Q: The target is the mannitol-specific phosphotransferase enzyme IIA component.

Target sequence: MSNVLEPAQIRVGGIASSVEEAIAEAAGILVAAGAVTPEYQGYMLEREKSVSTYMGNLLAIPHGTNEGKDTILDSALSFVRYDAPIDWAGNEVRFVVGIAGKDGGHLEILSKIAIIFSDDDEVQKLLDAPDAEALYALLAEVNEA

Starting binder sequence: SLEPLEPWQQAIFEAWANPKTGGRLKEILINIVKSLDEEDKEEMKYILRKMAERSPVVRKLVDEIIGAV

The predicted pose of the binder on its target:
Amino acid sequence: MSNVLEPAQIRVGGIASSVEEAIAEAAGILVAAGAVTPEYQGYMLEREKSVSTYMGNLLAIPHGTNEGKDTILDSALSFVRYDAPIDWAGNEVRFVVGIAGKDGGHLEILSKIAIIFSDDDEVQKLLDAPDAEALYALLAEVNEA
Amino acid sequence: SLEPLEPWQQAIFEAWANPKTGGRLKEILINIVKSLDEEDKEEMKYILRKMAERSPVVRKLVDEIIGAV
């Protein structure tokens, strides 16, 4: 898979209202994309219990522990925007980005997301985007080699 | 000797040099590194140290990140 993100992996109105529900929503998108087996969700929850994946600037990036590496079939991400913020370990989250990195590809994906979310103007564009295609365009650099 | 930066690593380096993005990027990278398993954490630190060798300004930022994690 040359792209880690396709429009089908973007959800404009996420339905979760808790951290655990948001991780399940992210994992479900990754399963539907064929990127992970269903067991990956448990490894994402294990990571969150060990060290919160809240990153700052309205962003959480749940990802599995390395013990779950065999549940990763391809590198991919899910992107979910929430209309009402989720209380993520005492922090406001509007964007949950689930990540699966095949063969160590997660560091690159994590870093590309970090760059996007380092720019407050870009985050405002992500908040204001009207649909999944607009979000996809703003996130296009995650697919760059 | 310094290894070349991969394109995504070069993008991190450039975002730090940008006053618009550098402060927030440091915060996010600290949290990313804290969230990694030990092997990946050490790989990320190695990559950050490569960047530090290219610029005294970037070295200061990298030292702050490594000191925070």

A: Every structure and binding change discussed here is a computational prediction rather than an observation.

Q: The first step combines I12F and K34D. In the binder's first helix, I12 rests against the target's S111 and I115; in the second, K34 grazes the target's V51. What happens?

A: The variant scores far below the parent, here the starting design. F12 touches only I115, and D34 has no steady partner. The binder's W8 loses L107, A15 loses I115, and K20 loses its salt bridge to D119. The bulky ring may displace the first helix, though the charge reversal could also contribute.

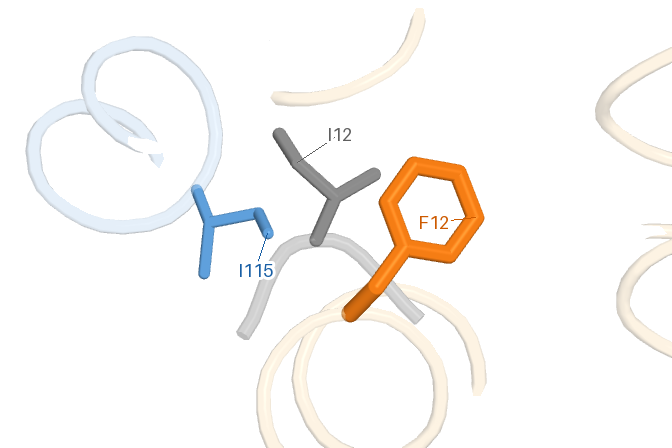
I12F beside target I115, with the old binder laid onto the new pose; old side chains are gray, new ones orange and target residues blue. In every panel, a dashed line is a polar contact in that particular model; the text counts only contacts that most of the models share.

Q: Binder I32, in the second helix, lies against the target's M55 and L110. How does I32V fare?

A: It scores level with the parent, which stays. Valine reaches both partners, suggesting that this greasy patch tolerates a slightly smaller branched side chain.

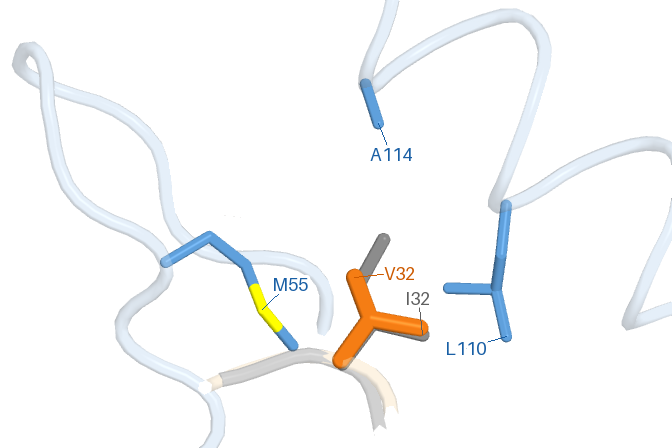
I32V with target M55, L110 and A114.

Q: What about E43P, in the binder's third helix, where the glutamate leans on target L107?

A: That comes out behind in the prediction. Proline only brushes L107, although binder E39 gains a hydrogen bond to target N66. Proline lacks the backbone NH that helices rely on, so it may disturb the helix as well as cover the leucine less.

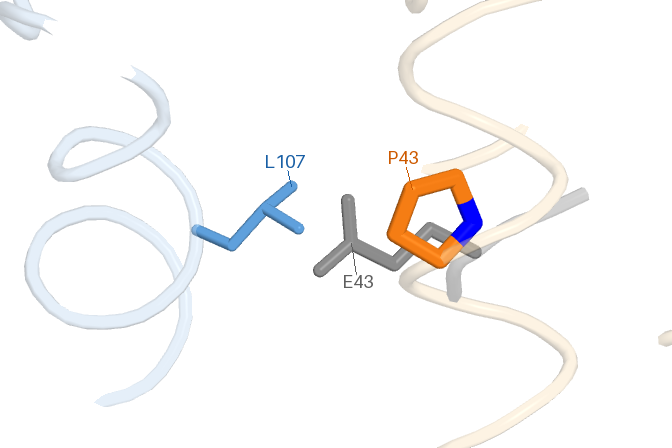
E43P with target L107.

Q: Next come E27L and L36K. Binder E27 skims target M55, while L36, in the loop after the second helix, contacts target L107.

A: The pair is predicted to bind worse. L27 finds no steady partner, and K36 lies against H63 instead of L107. The binder's N31 loses its hydrogen bond to the M55 backbone, and S35 loses those to H63. A charge replacing a hydrophobic contact plausibly unsettles this region, but neither swap is tested alone.

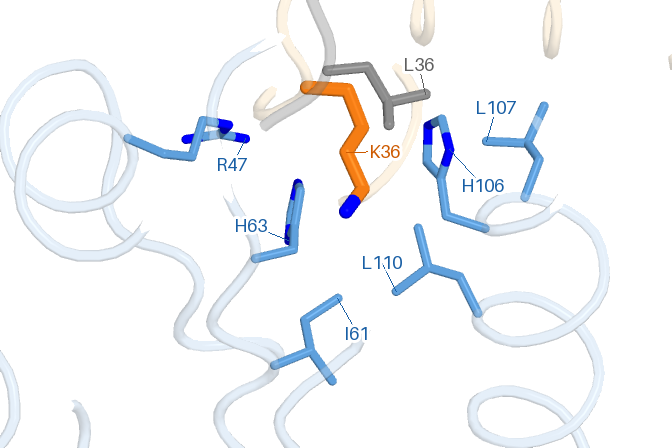
L36K among target R47, I61, H63, H106, L107 and L110.

Q: And R24S with S35Q, both in the second helix? Binder R24 touches target N57 and S118 and forms a salt bridge with D120. S35 hydrogen-bonds to R47 and H63 through its backbone, and to H63 through its side chain.

A: This step falls far behind in the prediction. S24 keeps only S118. Q35 retains the R47 bond and reaches M55 and the S52 backbone, but gives up H63, while binder D37 loses N66. Polar anchors disappear at both ends of the helix, and either loss could account for the drop.

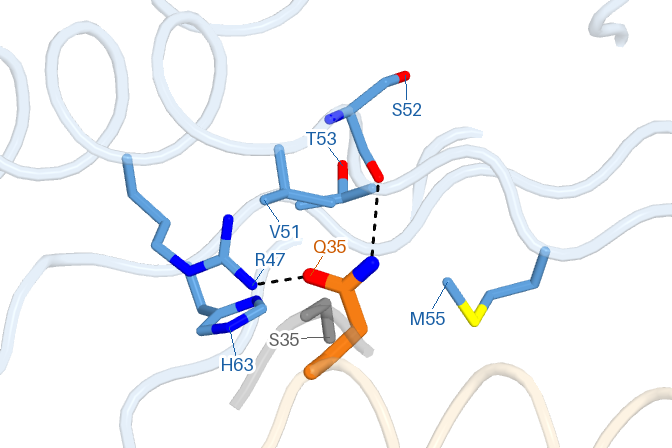
S35Q with target R47, V51, S52, T53, M55 and H63.

Q: In the same helix, binder L25 sits on target A114 and S118, and I28 on M55, A114 and F117. What do L25W and I28T do together?

A: They score far below the parent, and the model cannot place the binder with confidence, so there are no new contacts to interpret. Tryptophan may crowd the target helix, and threonine offers less hydrophobic surface than isoleucine.

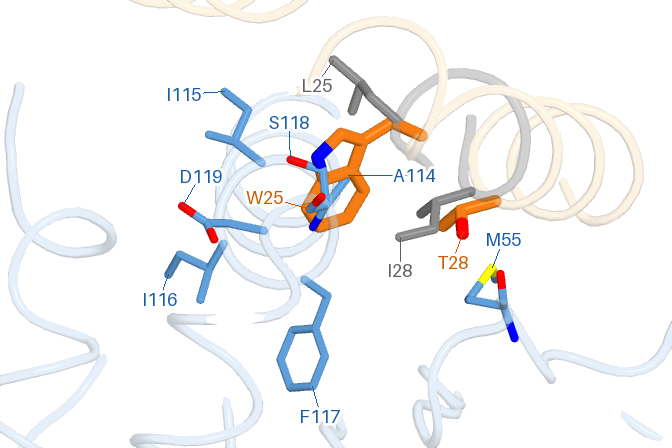
L25W and I28T laid onto the parent's pose, near target M55 and A114 through D119.

Q: Now W8S and K34F. The binder's W8, in the first helix, covers target L107, E108 and S111, while K34 just reaches V51.

A: Predicted binding is much worse. S8 merely grazes I115, and F34 does no more at V51 than lysine did. Binder I12 also loses S111, and S35 loses its bonds to H63. Removing the broad indole ring is the likelier cause, though the pairing leaves that unproven.

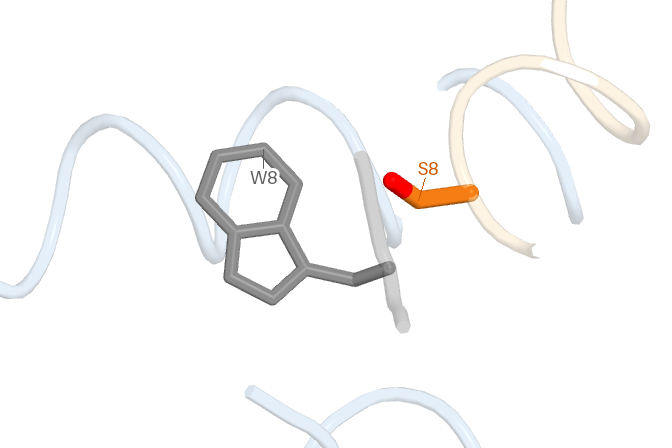
W8S, with the old binder laid onto the new pose and no target residue close enough to draw.

Q: How about I28A with D40E? Binder I28 meets target M55, A114 and F117, and D40, in the third helix, touches and hydrogen-bonds to H106.

A: The prediction puts this far behind the parent. E40 preserves the H106 contacts, but A28 hardly reaches M55 or A114 and misses F117. Binder D37 loses its salt bridge to R47, and S35 its backbone bond to H63. Alanine probably leaves the hydrophobic patch underfilled, although the longer acid may also shift the nearby loop.

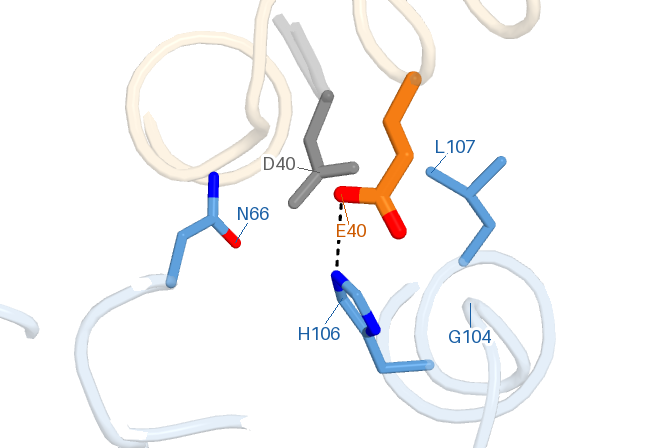
D40E with target N66, G104, H106 and L107.

Q: Another step pairs I28E, at that same patch, with A15S. Binder A15, in the first helix, is tucked against target I115.

A: It scores far below the parent. S15 makes only a glancing contact with I115. E28 lies against A114, F117 and S118 but leaves M55, and binder S35 loses its side-chain bond to H63. Both swaps put polar groups against nonpolar surface, likely shedding water without compensating bonds.

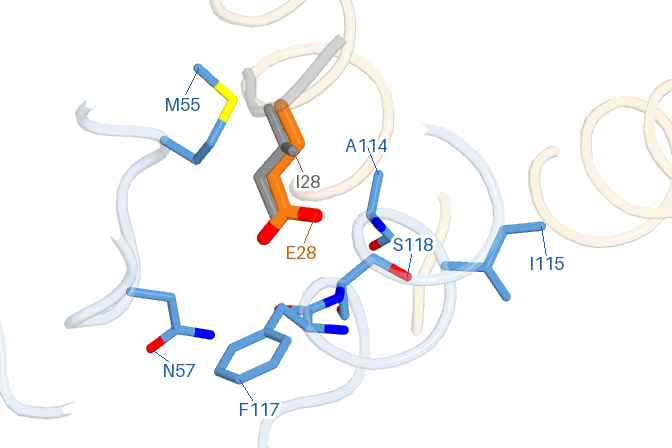
I28E with target M55, N57, A114, I115, F117 and S118.

Q: What of I12L and G23E? Binder I12 contacts target S111 and I115, whereas G23, in the second helix, has no steady partner.

A: This variant is predicted to bind better and becomes the parent, carrying both swaps forward. L12 rests on I115, and E23 has no steady partner either, so the contacts do not explain the gain. Leucine and glutamate both favor helices more than the residues they replace, which may help, but the credit cannot be divided.

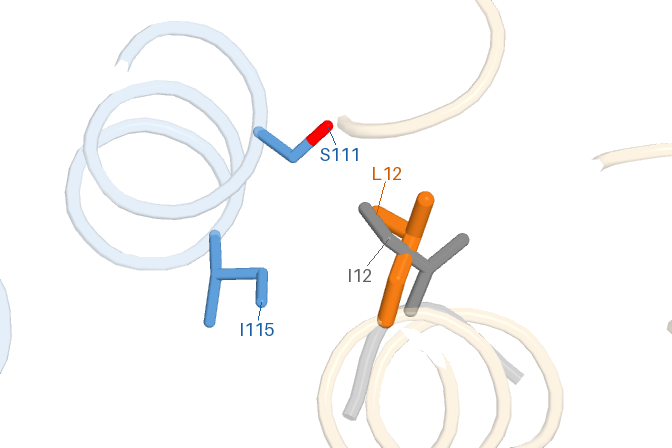
I12L with target S111 and I115.

Q: Binder Y46, in the third helix, makes no lasting target contact. Does Y46H matter?

A: The prediction is essentially unchanged, and the parent stays. H46 is likewise out of contact, and binder K20 stops resting against target D121 at no evident cost.

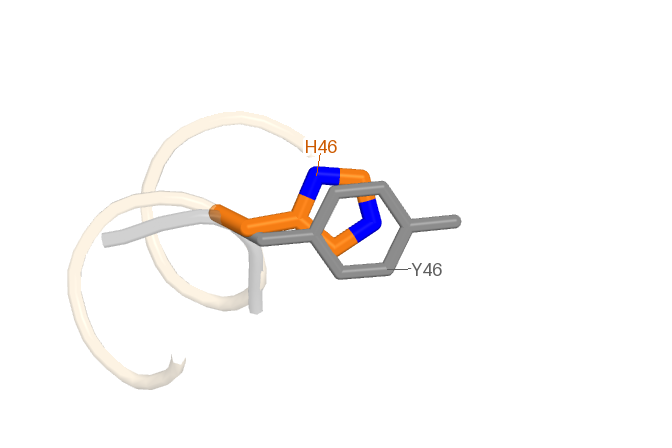
Y46H, with no target residue close enough to draw.

Q: In this parent, binder I28 lies on target A114 and F117. What does I28N do by itself?

A: It comes out behind in the prediction. Asparagine touches M55 and hydrogen-bonds to the A114 backbone, but loses F117. The new bond apparently does not repay the lost hydrophobic contact. That fits the paired steps with threonine, alanine and glutamate here, all smaller or more polar than isoleucine.

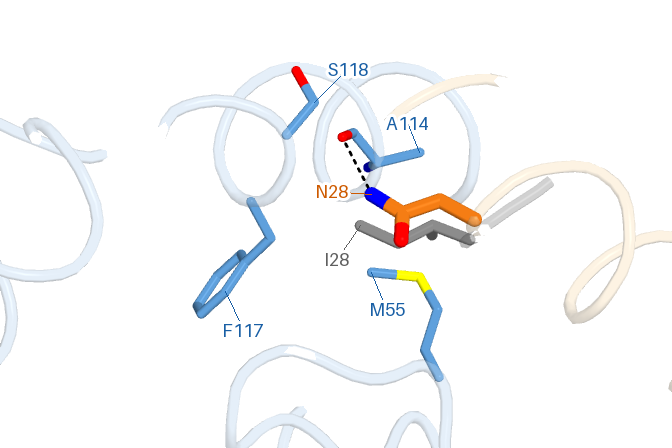
I28N with target M55, A114, F117 and S118.

Q: Then W16L, in the binder's first helix, where the tryptophan has no steady contact with the target?

A: It scores far above the parent and is carried forward along with I12L and G23E. L16 has no steady target contact either, and binder K20 no longer leans on D121, so the interface offers no explanation. Leucine may fit better among the binder's own helices and help hold their shape.

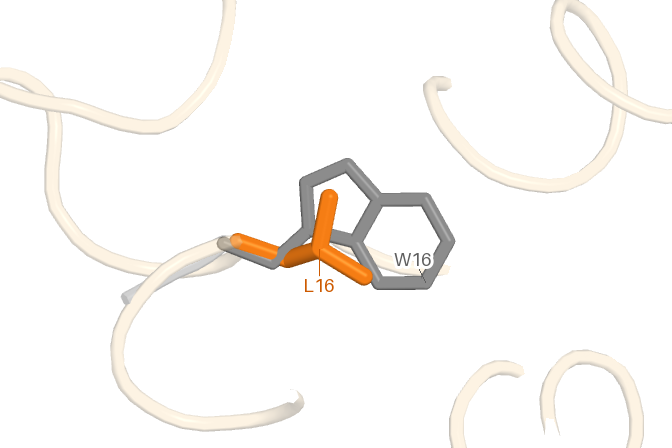
W16L, with no target residue close enough to draw.

Q: Binder E43 still leans on target L107. What if E43R reverses its charge?

A: Predicted binding is about the same, so the swap is not kept. Arginine maintains the L107 contact and adds a hydrogen bond to the G104 backbone. Considered alongside proline, this suggests that a long, helix-compatible side chain matters more here than charge.

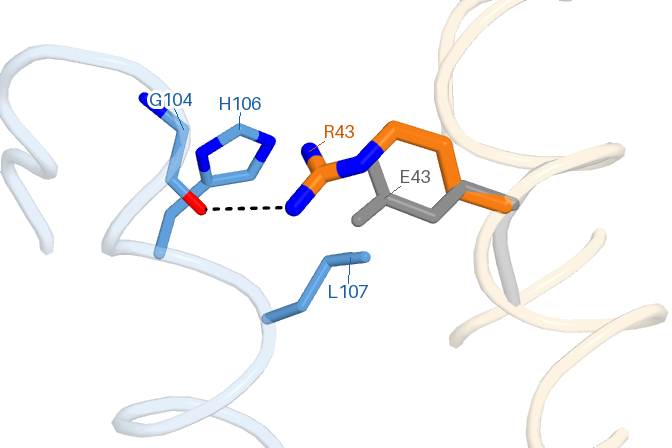
E43R with target G104, H106 and L107.

Q: Take N31R with S35T, in the second helix. Binder N31 touches target M55 and hydrogen-bonds to its backbone, while S35 bonds to R47 and H63.

A: The pair ties with the parent, which stays. R31 trades its hydrogen bond for contact along Y54 and M55. T35 keeps the R47 bond and a side-chain bond to H63, and also touches T53. The added surface contact may offset the bonds given up.

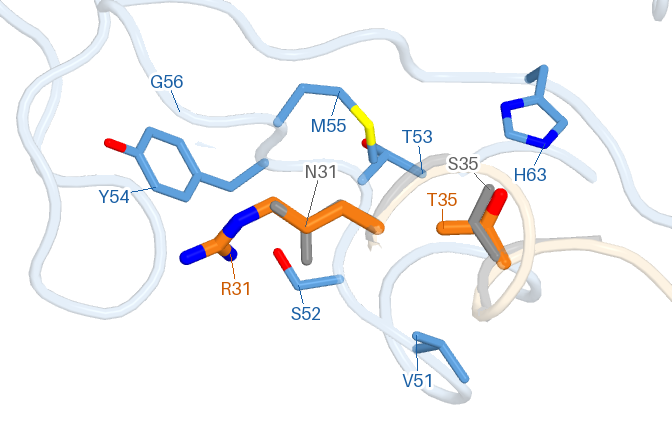
S35T and N31R with target V51 through G56 and H63.

Q: How does L25Y fare, given that the binder's leucine rests on target A114 and S118?

A: It is predicted to bind worse. Tyrosine keeps both partners, adds I115 and hydrogen-bonds to the S111 backbone, but binder L12 loses S111 and I115. The ring seems to take space from its neighbor, consistent with the paired tryptophan step. A residue can gain contacts at the design's expense.

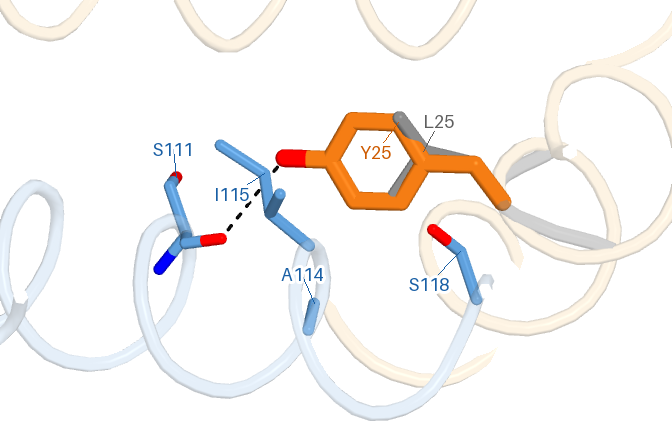
L25Y with target S111, A114, I115 and S118.

Q: And S35T alone, replacing the binder serine that bonds to target R47 and H63?

A: There is no clear change in the prediction, and serine stays. Threonine keeps the backbone bond to R47 and rests against T53 and H63, this time without hydrogen-bonding to H63. Staying compact and close to the histidine may matter more than that particular bond.

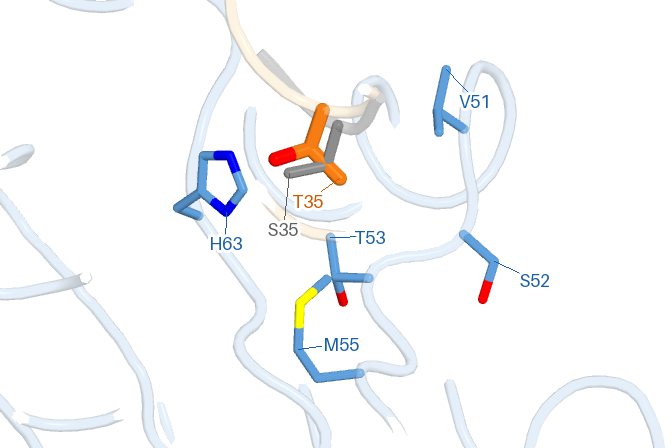
S35T with target V51, S52, T53, M55 and H63.

Q: What happens with L12H and E27I? In this parent, binder L12 touches target S111 and I115, and E27 grazes M55.

A: The variant scores below the parent. H12 retains both partners, I27 has no steady one, and binder W8 loses L107 as M44 moves against it. Phenylalanine at 12 came with the same shift, hinting that rings there displace W8. However, both steps that make position 27 hydrophobic also fall behind, so the cause remains open.

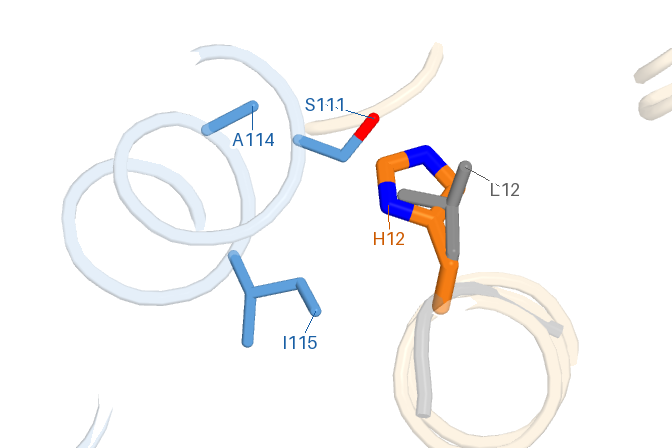
L12H with target S111, A114 and I115.

Q: Consider A11I and M44L. Binder A11, in the first helix, skims target I115, and M44, in the third, skims L107 and S111.

A: They come out even in the prediction and are not kept. I11 still only brushes I115, while L44 settles against L107. Binder L25 gains I115 and I28 gains S118, but L12 loses S111. The changes seem to redistribute contact without improving the fit.

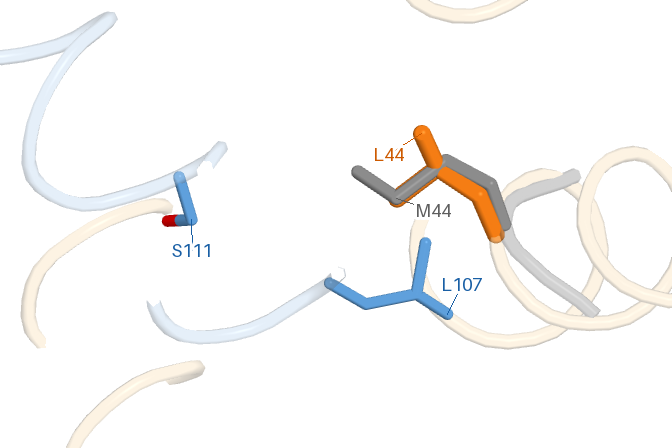
M44L with target L107 and S111.

Q: Which design is best overall?

A: The one carrying I12L, W16L and G23E, which scores far above the start and has a confidently predicted interface.

Final binder sequence: SLEPLEPWQQALFEALANPKTGERLKEILINIVKSLDEEDKEEMKYILRKMAERSPVVRKLVDEIIGAV

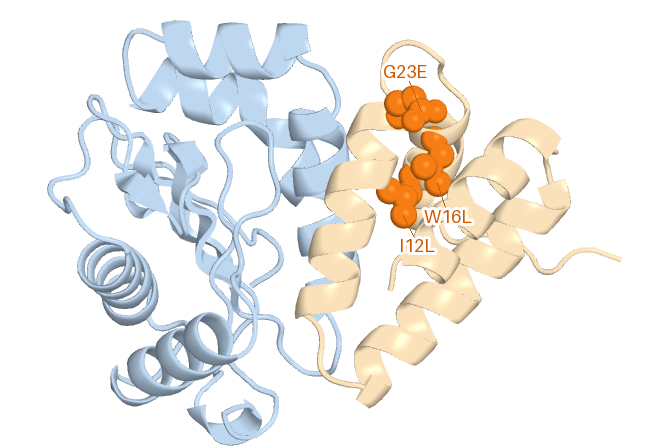
The final complex, with the target pale blue, the binder pale orange and side chains that differ from the start as orange spheres.

Q: What does this target want from a binder?

A: The predictions favor hydrophobic cover for the target's helical surface from L107 to F117 and for nearby M55. On the binder, that means a broad ring at W8, small A15, and aliphatic side chains at L12, L25, I28, I32 and L36, with valine tolerated at 32. Position 43 accepts a long side chain of either charge against L107.

Around this core, the modelled interface pairs binder K20 and R24 with the target's acidic D119, D120 and D121. Binder N31 meets the M55 backbone, though arginine passes there alongside T35. A compact serine or threonine at 35 meets R47 and H63, D37 engages R47 and N66, and D40 bonds to H106.

The predictions argue against asparagine at 28, tyrosine at 25 and proline at 43. With less certainty, because the swaps come in pairs, they disfavor other small or polar residues at 28, rings at 12, shrinking W8 or R24, glutamine at 35 and lysine at 36. Extra contacts alone are a poor guide, and the largest predicted gain comes from leucine at 16, which has no steady contact with the target.